# Side-chain swaps in a minibinder against RsmD

The starting design is an 89-residue helical minibinder with no reliably predicted position on its target, the 16S rRNA (guanine(966)-N(2))-methyltransferase RsmD from Acidaminococcus. All structures and binding outcomes here come from computation, and none has been measured.

Target sequence: MRIITGRARGMKLLPPKDYAVRPTSDRVKEALFNIIKDRIAGAVVLDAFGGTGNLALEAWSRGAKKVVLFDKNRESLRLIRFNVEKAKAGADAIIRHTDAIKGIADAKGKGESYDLVFSDPPYDKGLNKALYEALCQHGILRDGGLLVLEHSLLEDPRDYVKEGTEIRTEKYGDTKISLIEWKSL

Starting design: MYELTKEQIEDLREIFPEMPEDLFERSIKLYKKGTEFGVPAEDMYWNFSLFLAFLMINGASSKISDEDLEKAYIKEIEELIKEDEEENQ

Co-folded model of the target and the binder:
Amino acid sequence: MRIITGRARGMKLLPPKDYAVRPTSDRVKEALFNIIKDRIAGAVVLDAFGGTGNLALEAWSRGAKKVVLFDKNRESLRLIRFNVEKAKAGADAIIRHTDAIKGIADAKGKGESYDLVFSDPPYDKGLNKALYEALCQHGILRDGGLLVLEHSLLEDPRDYVKEGTEIRTEKYGDTKISLIEWKSL
Amino acid sequence: MYELTKEQIEDLREIFPEMPEDLFERSIKLYKKGTEFGVPAEDMYWNFSLFLAFLMINGASSKISDEDLEKAYIKEIEELIKEDEEENQ
């Protein structure tokens, strides 16, 4: 797993603890960032399931203004801290030890707003649905922003997103990435 | 199980390219100590990679003694086990 483009290009990340379960490949990450390239520069980004910092640090490397990473696992936070320091992201990367849903509620309380939210949770545990509902409830993703969900072939975001929501889904082997255009209510 | 594969060693070298070669080689020799301190076999590689990260974050150099390097590894194992126990409570 490497940073592909930008300020930290070529940096190899520490692998996640369960890397035997298929992590997002560099090809999948490259394809995603090609699709969203016009959303990155100057963006305020949330990575709700930070893991290794893979997606957030790629966004930062490509010119995101600020990235915030949530993770509830202390072991994952060690990986994230190391990768953030190695990338030299400095104050542009903020790491929070929190559950993602609690983290979204707390971000609302702090008056925070985001242009882009990544969600790459453990598959098939309802976590993308829970995250979507928390974003609807707390309104921290800006109108016209983008929600990016990574999920299995078994999950369909249309089962839980609001009717009429603009969704683009890309399939990469056993992985789907769904891009949701955000409209505030 | 008790030894890093050639592929794993190359992978770690790519992750930590700035680590001095002698420090890296001396650290590799400590890998199997993880089993002596109760690290499950499936966690050995990951725990060891966090130890190398700890060394680099703290600016470890080739001048660290073998004794201090081993103490640092044991300390990292103990911290990771403690954190794992707290998360599973």

Each variant makes one swap in the binder and is compared with the best design so far, on which it is built.

1. Does Glu25Gln weaken or strengthen the binder's grip on the target? Neither, as the predicted grip is essentially unchanged. Removing this charge from the binder's second helix leaves it without a dependable placement, so there are no contacts to compare. The starting design stays.

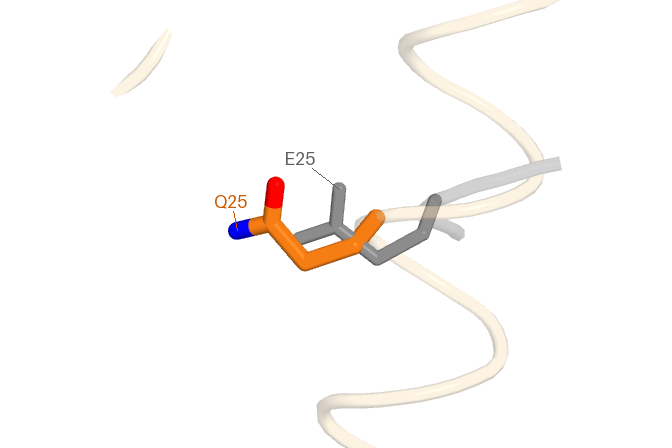
Glu25Gln, with the old side chain gray and the new one orange; target residues, blue in close-ups, are too distant to appear here. Dashes in these pictures mark polar contacts in a single prediction; the description keeps to bonds found in a majority of the models.

2. Should Trp46His be a priority when choosing which binders to make? Yes, predicted binding rises greatly, and the swap is kept. The binder now takes a defined position, with His46 in its third helix resting against target Pro16, Lys17 and Glu75 and hydrogen bonding to that glutamate. A compact polar ring may fit this partly charged spot better than bulky tryptophan.

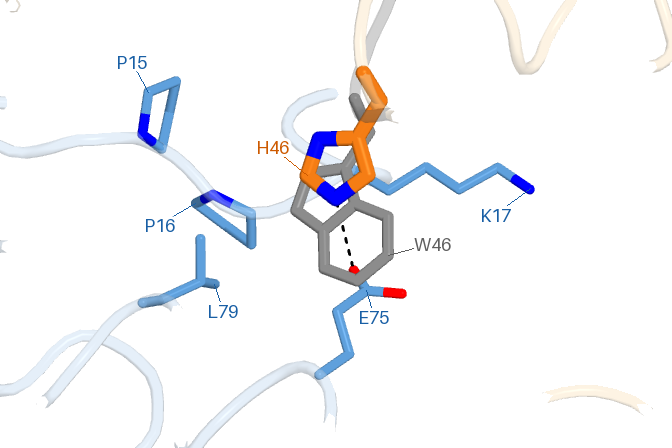
Trp46His with target Pro15, Pro16, Lys17, Glu75 and Leu79.

3. Does Glu86Arg strengthen or weaken the complex? It weakens the modelled complex and is dropped. Glu86, in the binder's fourth helix, forms a salt bridge with target Arg74. Arginine puts a positive charge beside that same residue, probably turning attraction into repulsion.

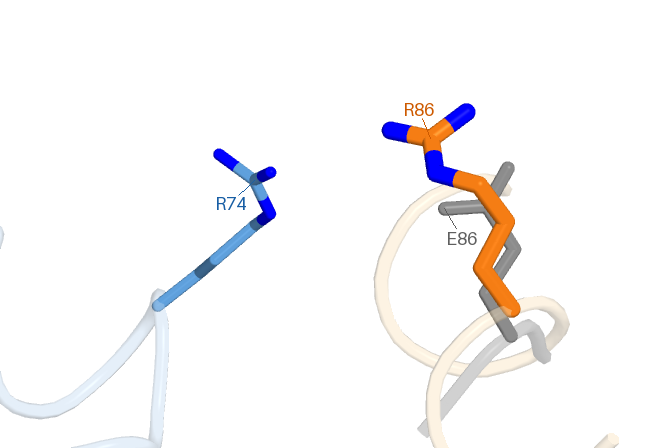
Glu86Arg with target Arg74.

4. How does Asp11Glu alter the way the binder recognises the target? Predicted recognition is about the same, so Asp11 stays. Either acid, on the binder's first helix, forms a salt bridge with target Lys12. The longer glutamate also lies against the lysine, to no evident benefit.

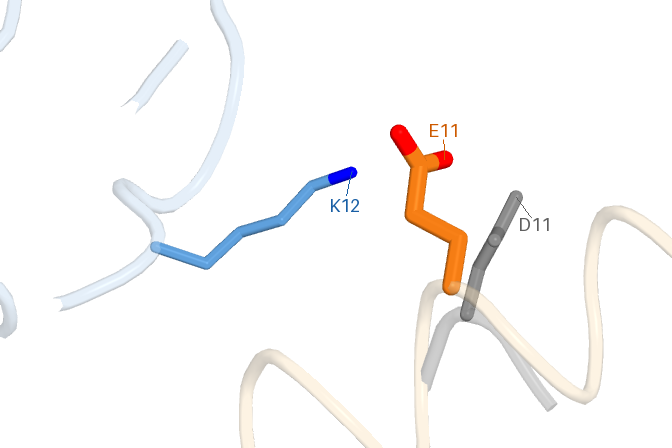
Asp11Glu with target Lys12.

5. How would binding shift if the binder took on Glu87Asp? It is predicted to strengthen, and the swap is carried forward. At the end of the fourth helix, both acids form a salt bridge with target Arg74 and hydrogen bond to its backbone. Aspartate gives up packing against that arginine and a hydrogen bond to target Asn73. Binder His46 also stops packing against target Glu75, while binder Asp84 comes close to that like charge. These contacts do not explain the gain.

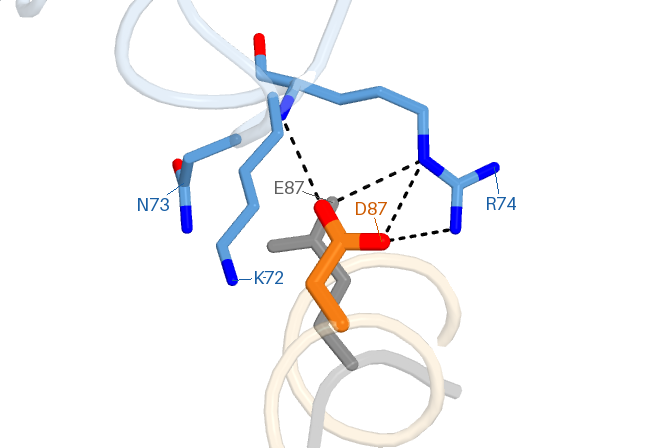
Glu87Asp with target Lys72, Asn73 and Arg74.

6. Does Ile57Arg weaken the interaction between binder and target? Yes, the computed interaction is far weaker, and Ile57 stays. From the third helix, isoleucine nestles against target Arg81, Phe82 and Glu85, which arginine only grazes. Binder Met56 also loses target Phe82, and binder Glu14 loses its salt bridge to target Lys12. New contacts elsewhere with target Lys12 and Pro15 apparently cannot make up for the lost nonpolar packing.

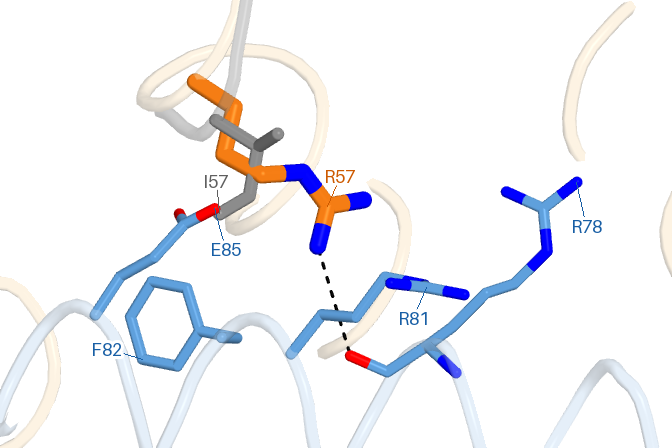
Ile57Arg with target Arg78, Arg81, Phe82 and Glu85.

7. Does Ile15Tyr loosen or tighten the binder's grip? It tightens the predicted grip and joins the best design so far. In the first helix, isoleucine touches target Lys12, Leu14 and Phe82. Tyrosine leaves Phe82 and lies along the target loop from Lys12 through Pro15, keeping the backbone hydrogen bond to target Lys86. Its broad ring may cover this loop better. Nearby, binder Pro17 gains contact with target Lys86 and binder Glu18 pairs with target Lys88, while binder His46 shifts its packing from target Leu79 to Glu75.

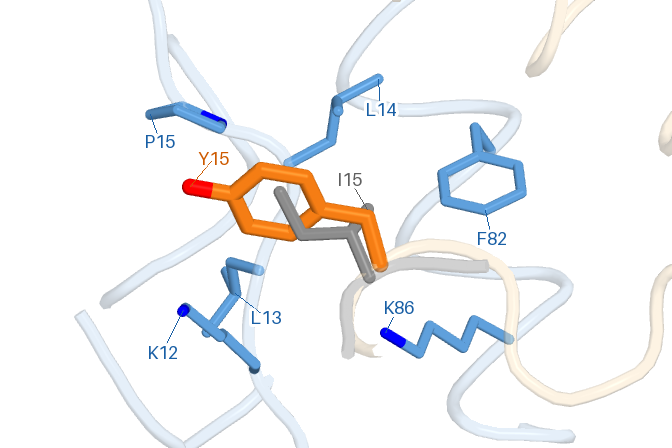
Ile15Tyr with target Lys12, Leu13, Leu14, Pro15, Phe82 and Lys86.

8. Does Glu76Gly deserve priority among the binders to make? No, predicted binding falls sharply, and the variant is set aside. Glu76 in the fourth helix forms a salt bridge with target Arg78, whereas glycine makes no lasting contact. The lost charge pair is a likely cause, and glycine may also make the helix less stable.

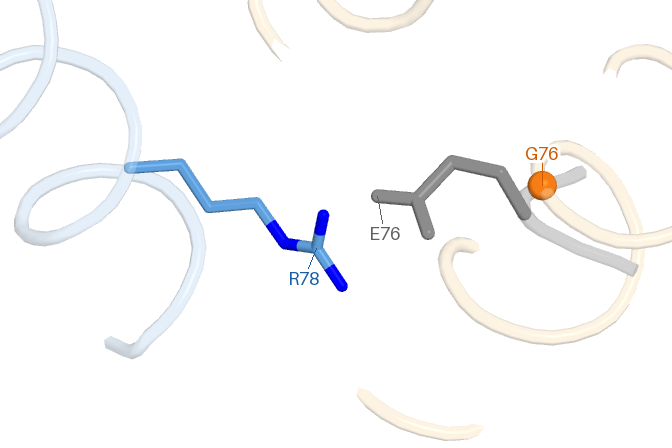
Glu76Gly with target Arg78.

9. Is the complex stronger or weaker with Glu83Gln? The modelled complex is much weaker, so Glu83 remains in the fourth helix. Glutamine still leans on target Arg74 but cannot form the glutamate's salt bridge with target Arg78. Binder Asp87 also loses its bridge to target Arg74, and binder Ile57 its packing against target Glu85. Because glutamine and glutamate are so close in shape, charge is probably what matters here.

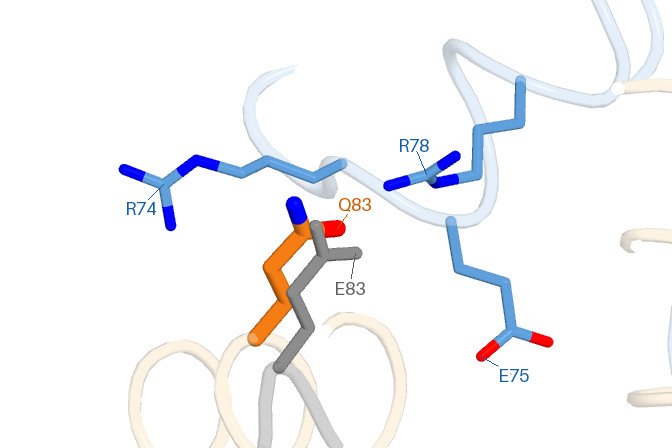
Glu83Gln with target Arg74, Glu75 and Arg78.

10. How does His46Lys alter recognition of the target? Predicted recognition becomes far worse, and His46 is retained. Lysine forms a salt bridge with target Glu75 but lacks the histidine's packing against target Pro16 and Lys17. Binder Tyr15 rearranges along that loop and binder Tyr45 reaches it, while binder Glu14 loses packing against target Lys12 and a backbone hydrogen bond to target Lys86. With tryptophan also faring poorly, the site seems to favor a small polar ring over either bulk or a full positive charge.

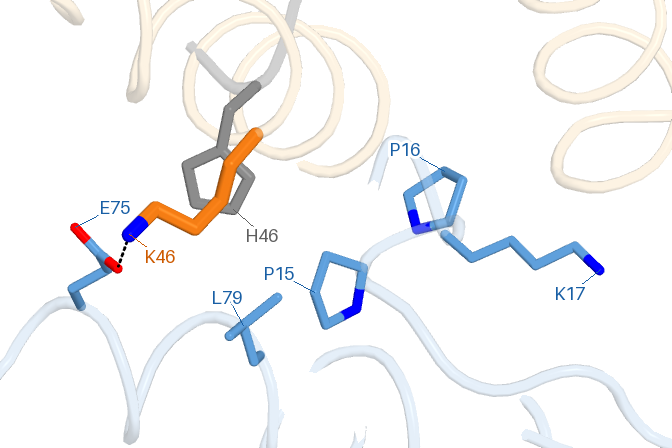
His46Lys with target Pro15, Pro16, Lys17, Glu75 and Leu79.

11. What would happen to binding if the binder carried Glu86Gln? It is expected to weaken, so the swap is not kept. The salt bridge from the fourth helix to target Arg74 gives way to a glancing contact. This suggests that losing the glutamate is costly even when no repelling charge replaces it.

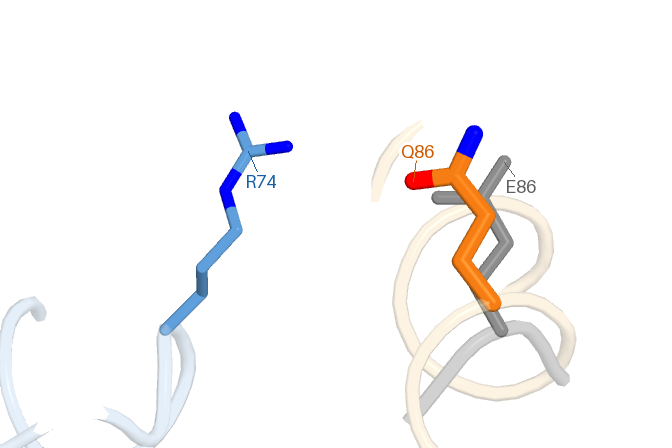
Glu86Gln with target Arg74.

12. Does Glu86Asp weaken the interaction? Yes, the predicted interaction weakens, and Glu86 stays. Both acids form a salt bridge with target Arg74, so the contacts alone do not account for the difference. Since arginine, glutamine and aspartate all fall short, the position may need glutamate's reach as well as its charge.

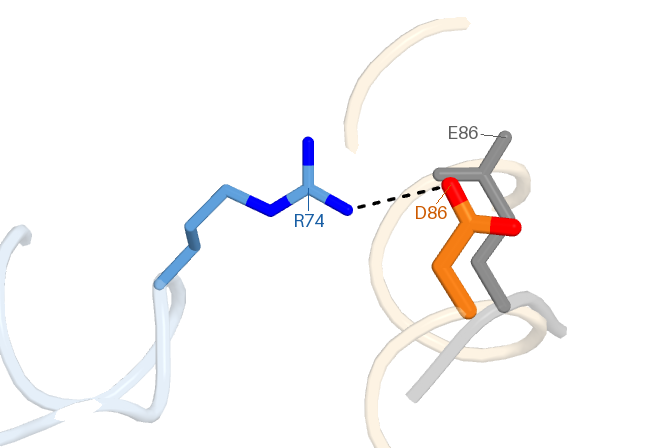
Glu86Asp with target Arg74.

13. Does Glu76Lys weaken or strengthen the binder's hold? It greatly weakens the predicted hold and is discarded. Where glutamate pairs with target Arg78, the lysine variant cannot be placed on the target with any confidence. Repulsion is plausible, although the glycine variant suggests that losing the acid is damaging in itself.

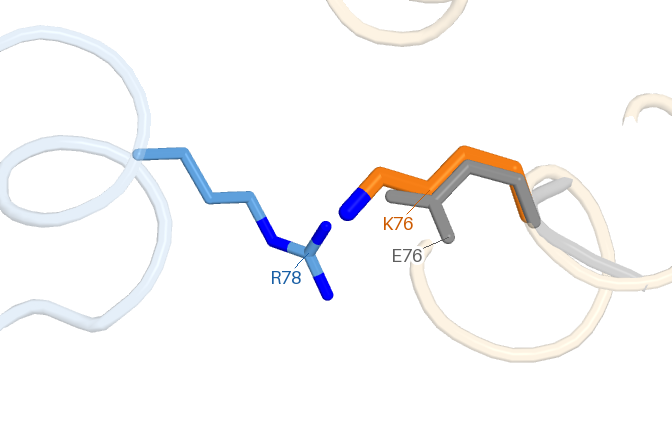
Glu76Lys, laid onto the earlier design's pose, with target Arg78.

14. Should a binder with Pro17Leu be made ahead of others? There is no particular reason, since predicted binding is about the same. Proline, in the loop after the binder's first helix, rests against target Lys86, while leucine finds no consistent partner. That contact seems to contribute little, and Pro17 is left in place.

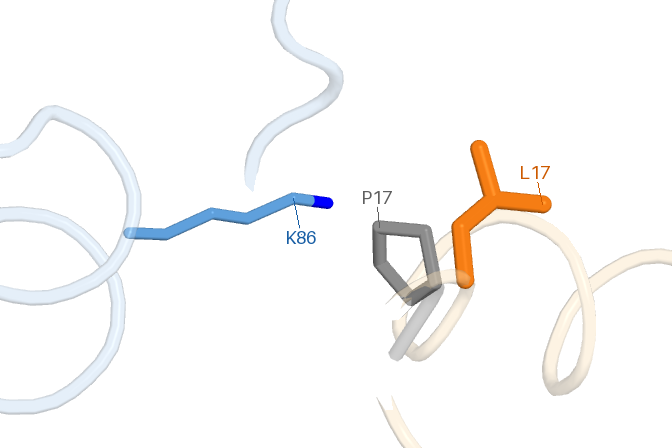
Pro17Leu with target Lys86.

15. Does Tyr15Phe strengthen or weaken the complex? It weakens the computed complex, so Tyr15 stays. Both rings lie along target Lys12 through Pro15, and both residues make the backbone hydrogen bond to target Lys86. The tyrosine hydroxyl therefore appears to help, though the contacts do not show how.

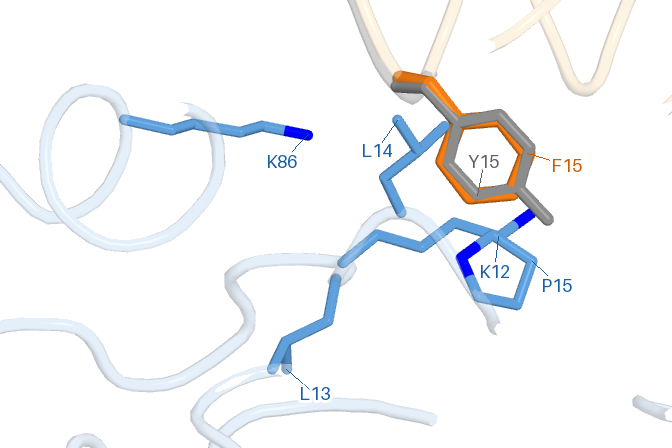
Tyr15Phe with target Lys12, Leu13, Leu14, Pro15 and Lys86.

16. How does Asp84Asn change the way the binder recognises the target? Predicted recognition improves, and this variant becomes the best design so far. Asp84 in the fourth helix sits close to target Glu75, another negative charge. Asparagine is similar in size but neutral, and it hydrogen bonds to that glutamate. Exchanging repulsion for a bond probably outweighs the loss of packing between binder His46 and target Glu75.

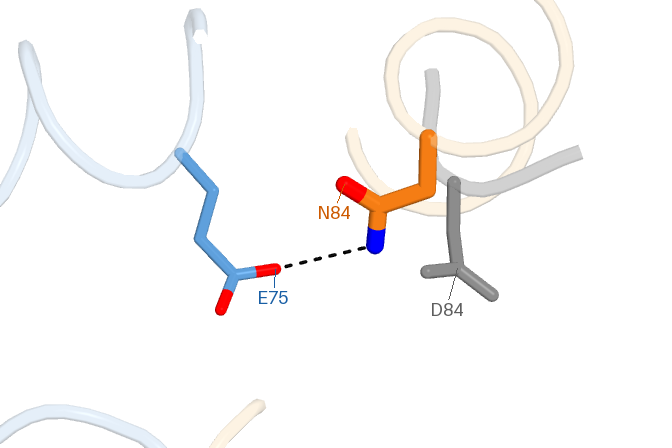
Asp84Asn with target Glu75.

17. How would binding shift with Ile57Ser? It is predicted to weaken, and Ile57 is kept. Serine hydrogen bonds to target Glu85 but gives up the isoleucine's packing against target Phe82 and Glu85. As with arginine, a polar side chain seems a poor substitute for a snug nonpolar one on this part of the third helix.

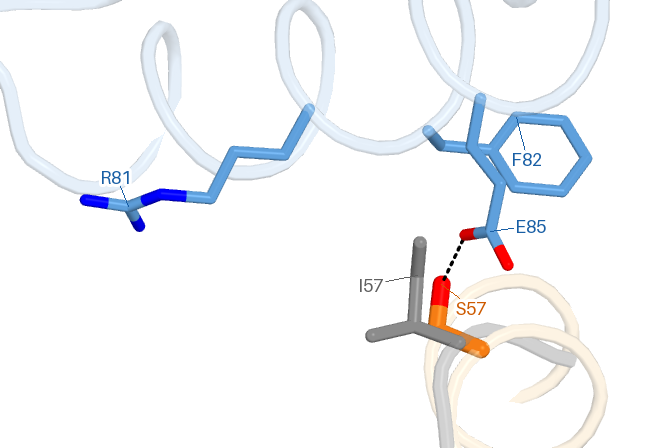
Ile57Ser with target Arg81, Phe82 and Glu85.

18. Does Phe16Asp weaken the interaction with the target? Yes, the modelled interaction is far weaker, so Phe16 remains. From the loop after the first helix, its ring presses against target Leu14 and Phe82. Aspartate instead forms a salt bridge with target Lys86, which loses its contacts with binder Glu14 and Pro17. Binder Leu50 and Ala53 pick up packing against target Phe82 and Leu14 respectively, but apparently cannot replace the ring on this hydrophobic patch.

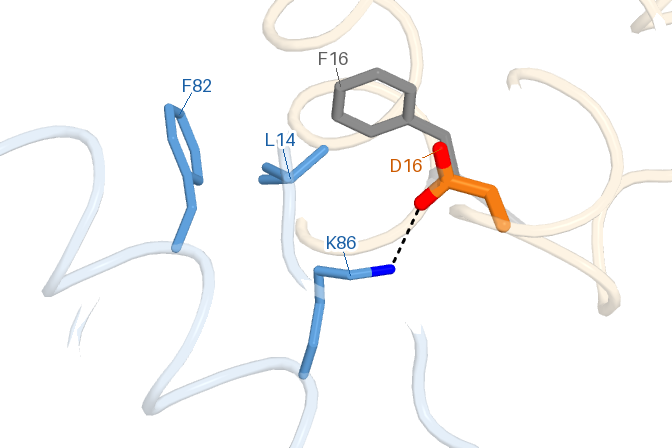
Phe16Asp with target Leu14, Phe82 and Lys86.

The best design overall carries Ile15Tyr + Trp46His + Asp84Asn + Glu87Asp. It is predicted to bind far better than the starting design, and its interface is modelled with confidence.

Final design: MYELTKEQIEDLREYFPEMPEDLFERSIKLYKKGTEFGVPAEDMYHNFSLFLAFLMINGASSKISDEDLEKAYIKEIEELIKENEEDNQ

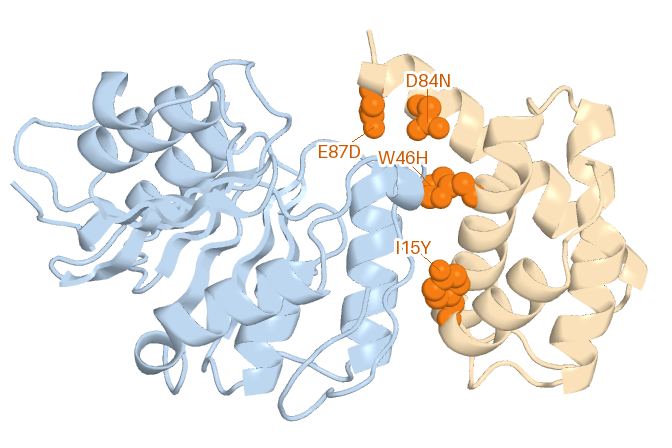
The whole final complex, with the target pale blue, the binder pale orange and the side chains that differ from the start as orange spheres.

The predictions favor a binder that covers the target's nonpolar patch around Leu14, Leu79 and Phe82 with hydrophobic side chains. Binder Phe16 and Ile57 matter here, and Leu50, Ala53 and Met56 add contacts not tested by swaps. Along the target loop from Lys12 to Lys17, the preferred binder residues are rings: tyrosine at 15, and at 46 a histidine that also hydrogen bonds to target Glu75.

On the binder's fourth helix, the predictions favor acids facing the target's arginines: glutamates at 76 and 83 for Arg78, and glutamate at 86 and aspartate at 87 for Arg74. Binder position 84 faces target Glu75 and does better as a neutral amide. The changes to avoid are neutralising or reversing the acids that meet these arginines, placing like charges together, and giving up ring or hydrophobic packing for a new salt bridge or hydrogen bond.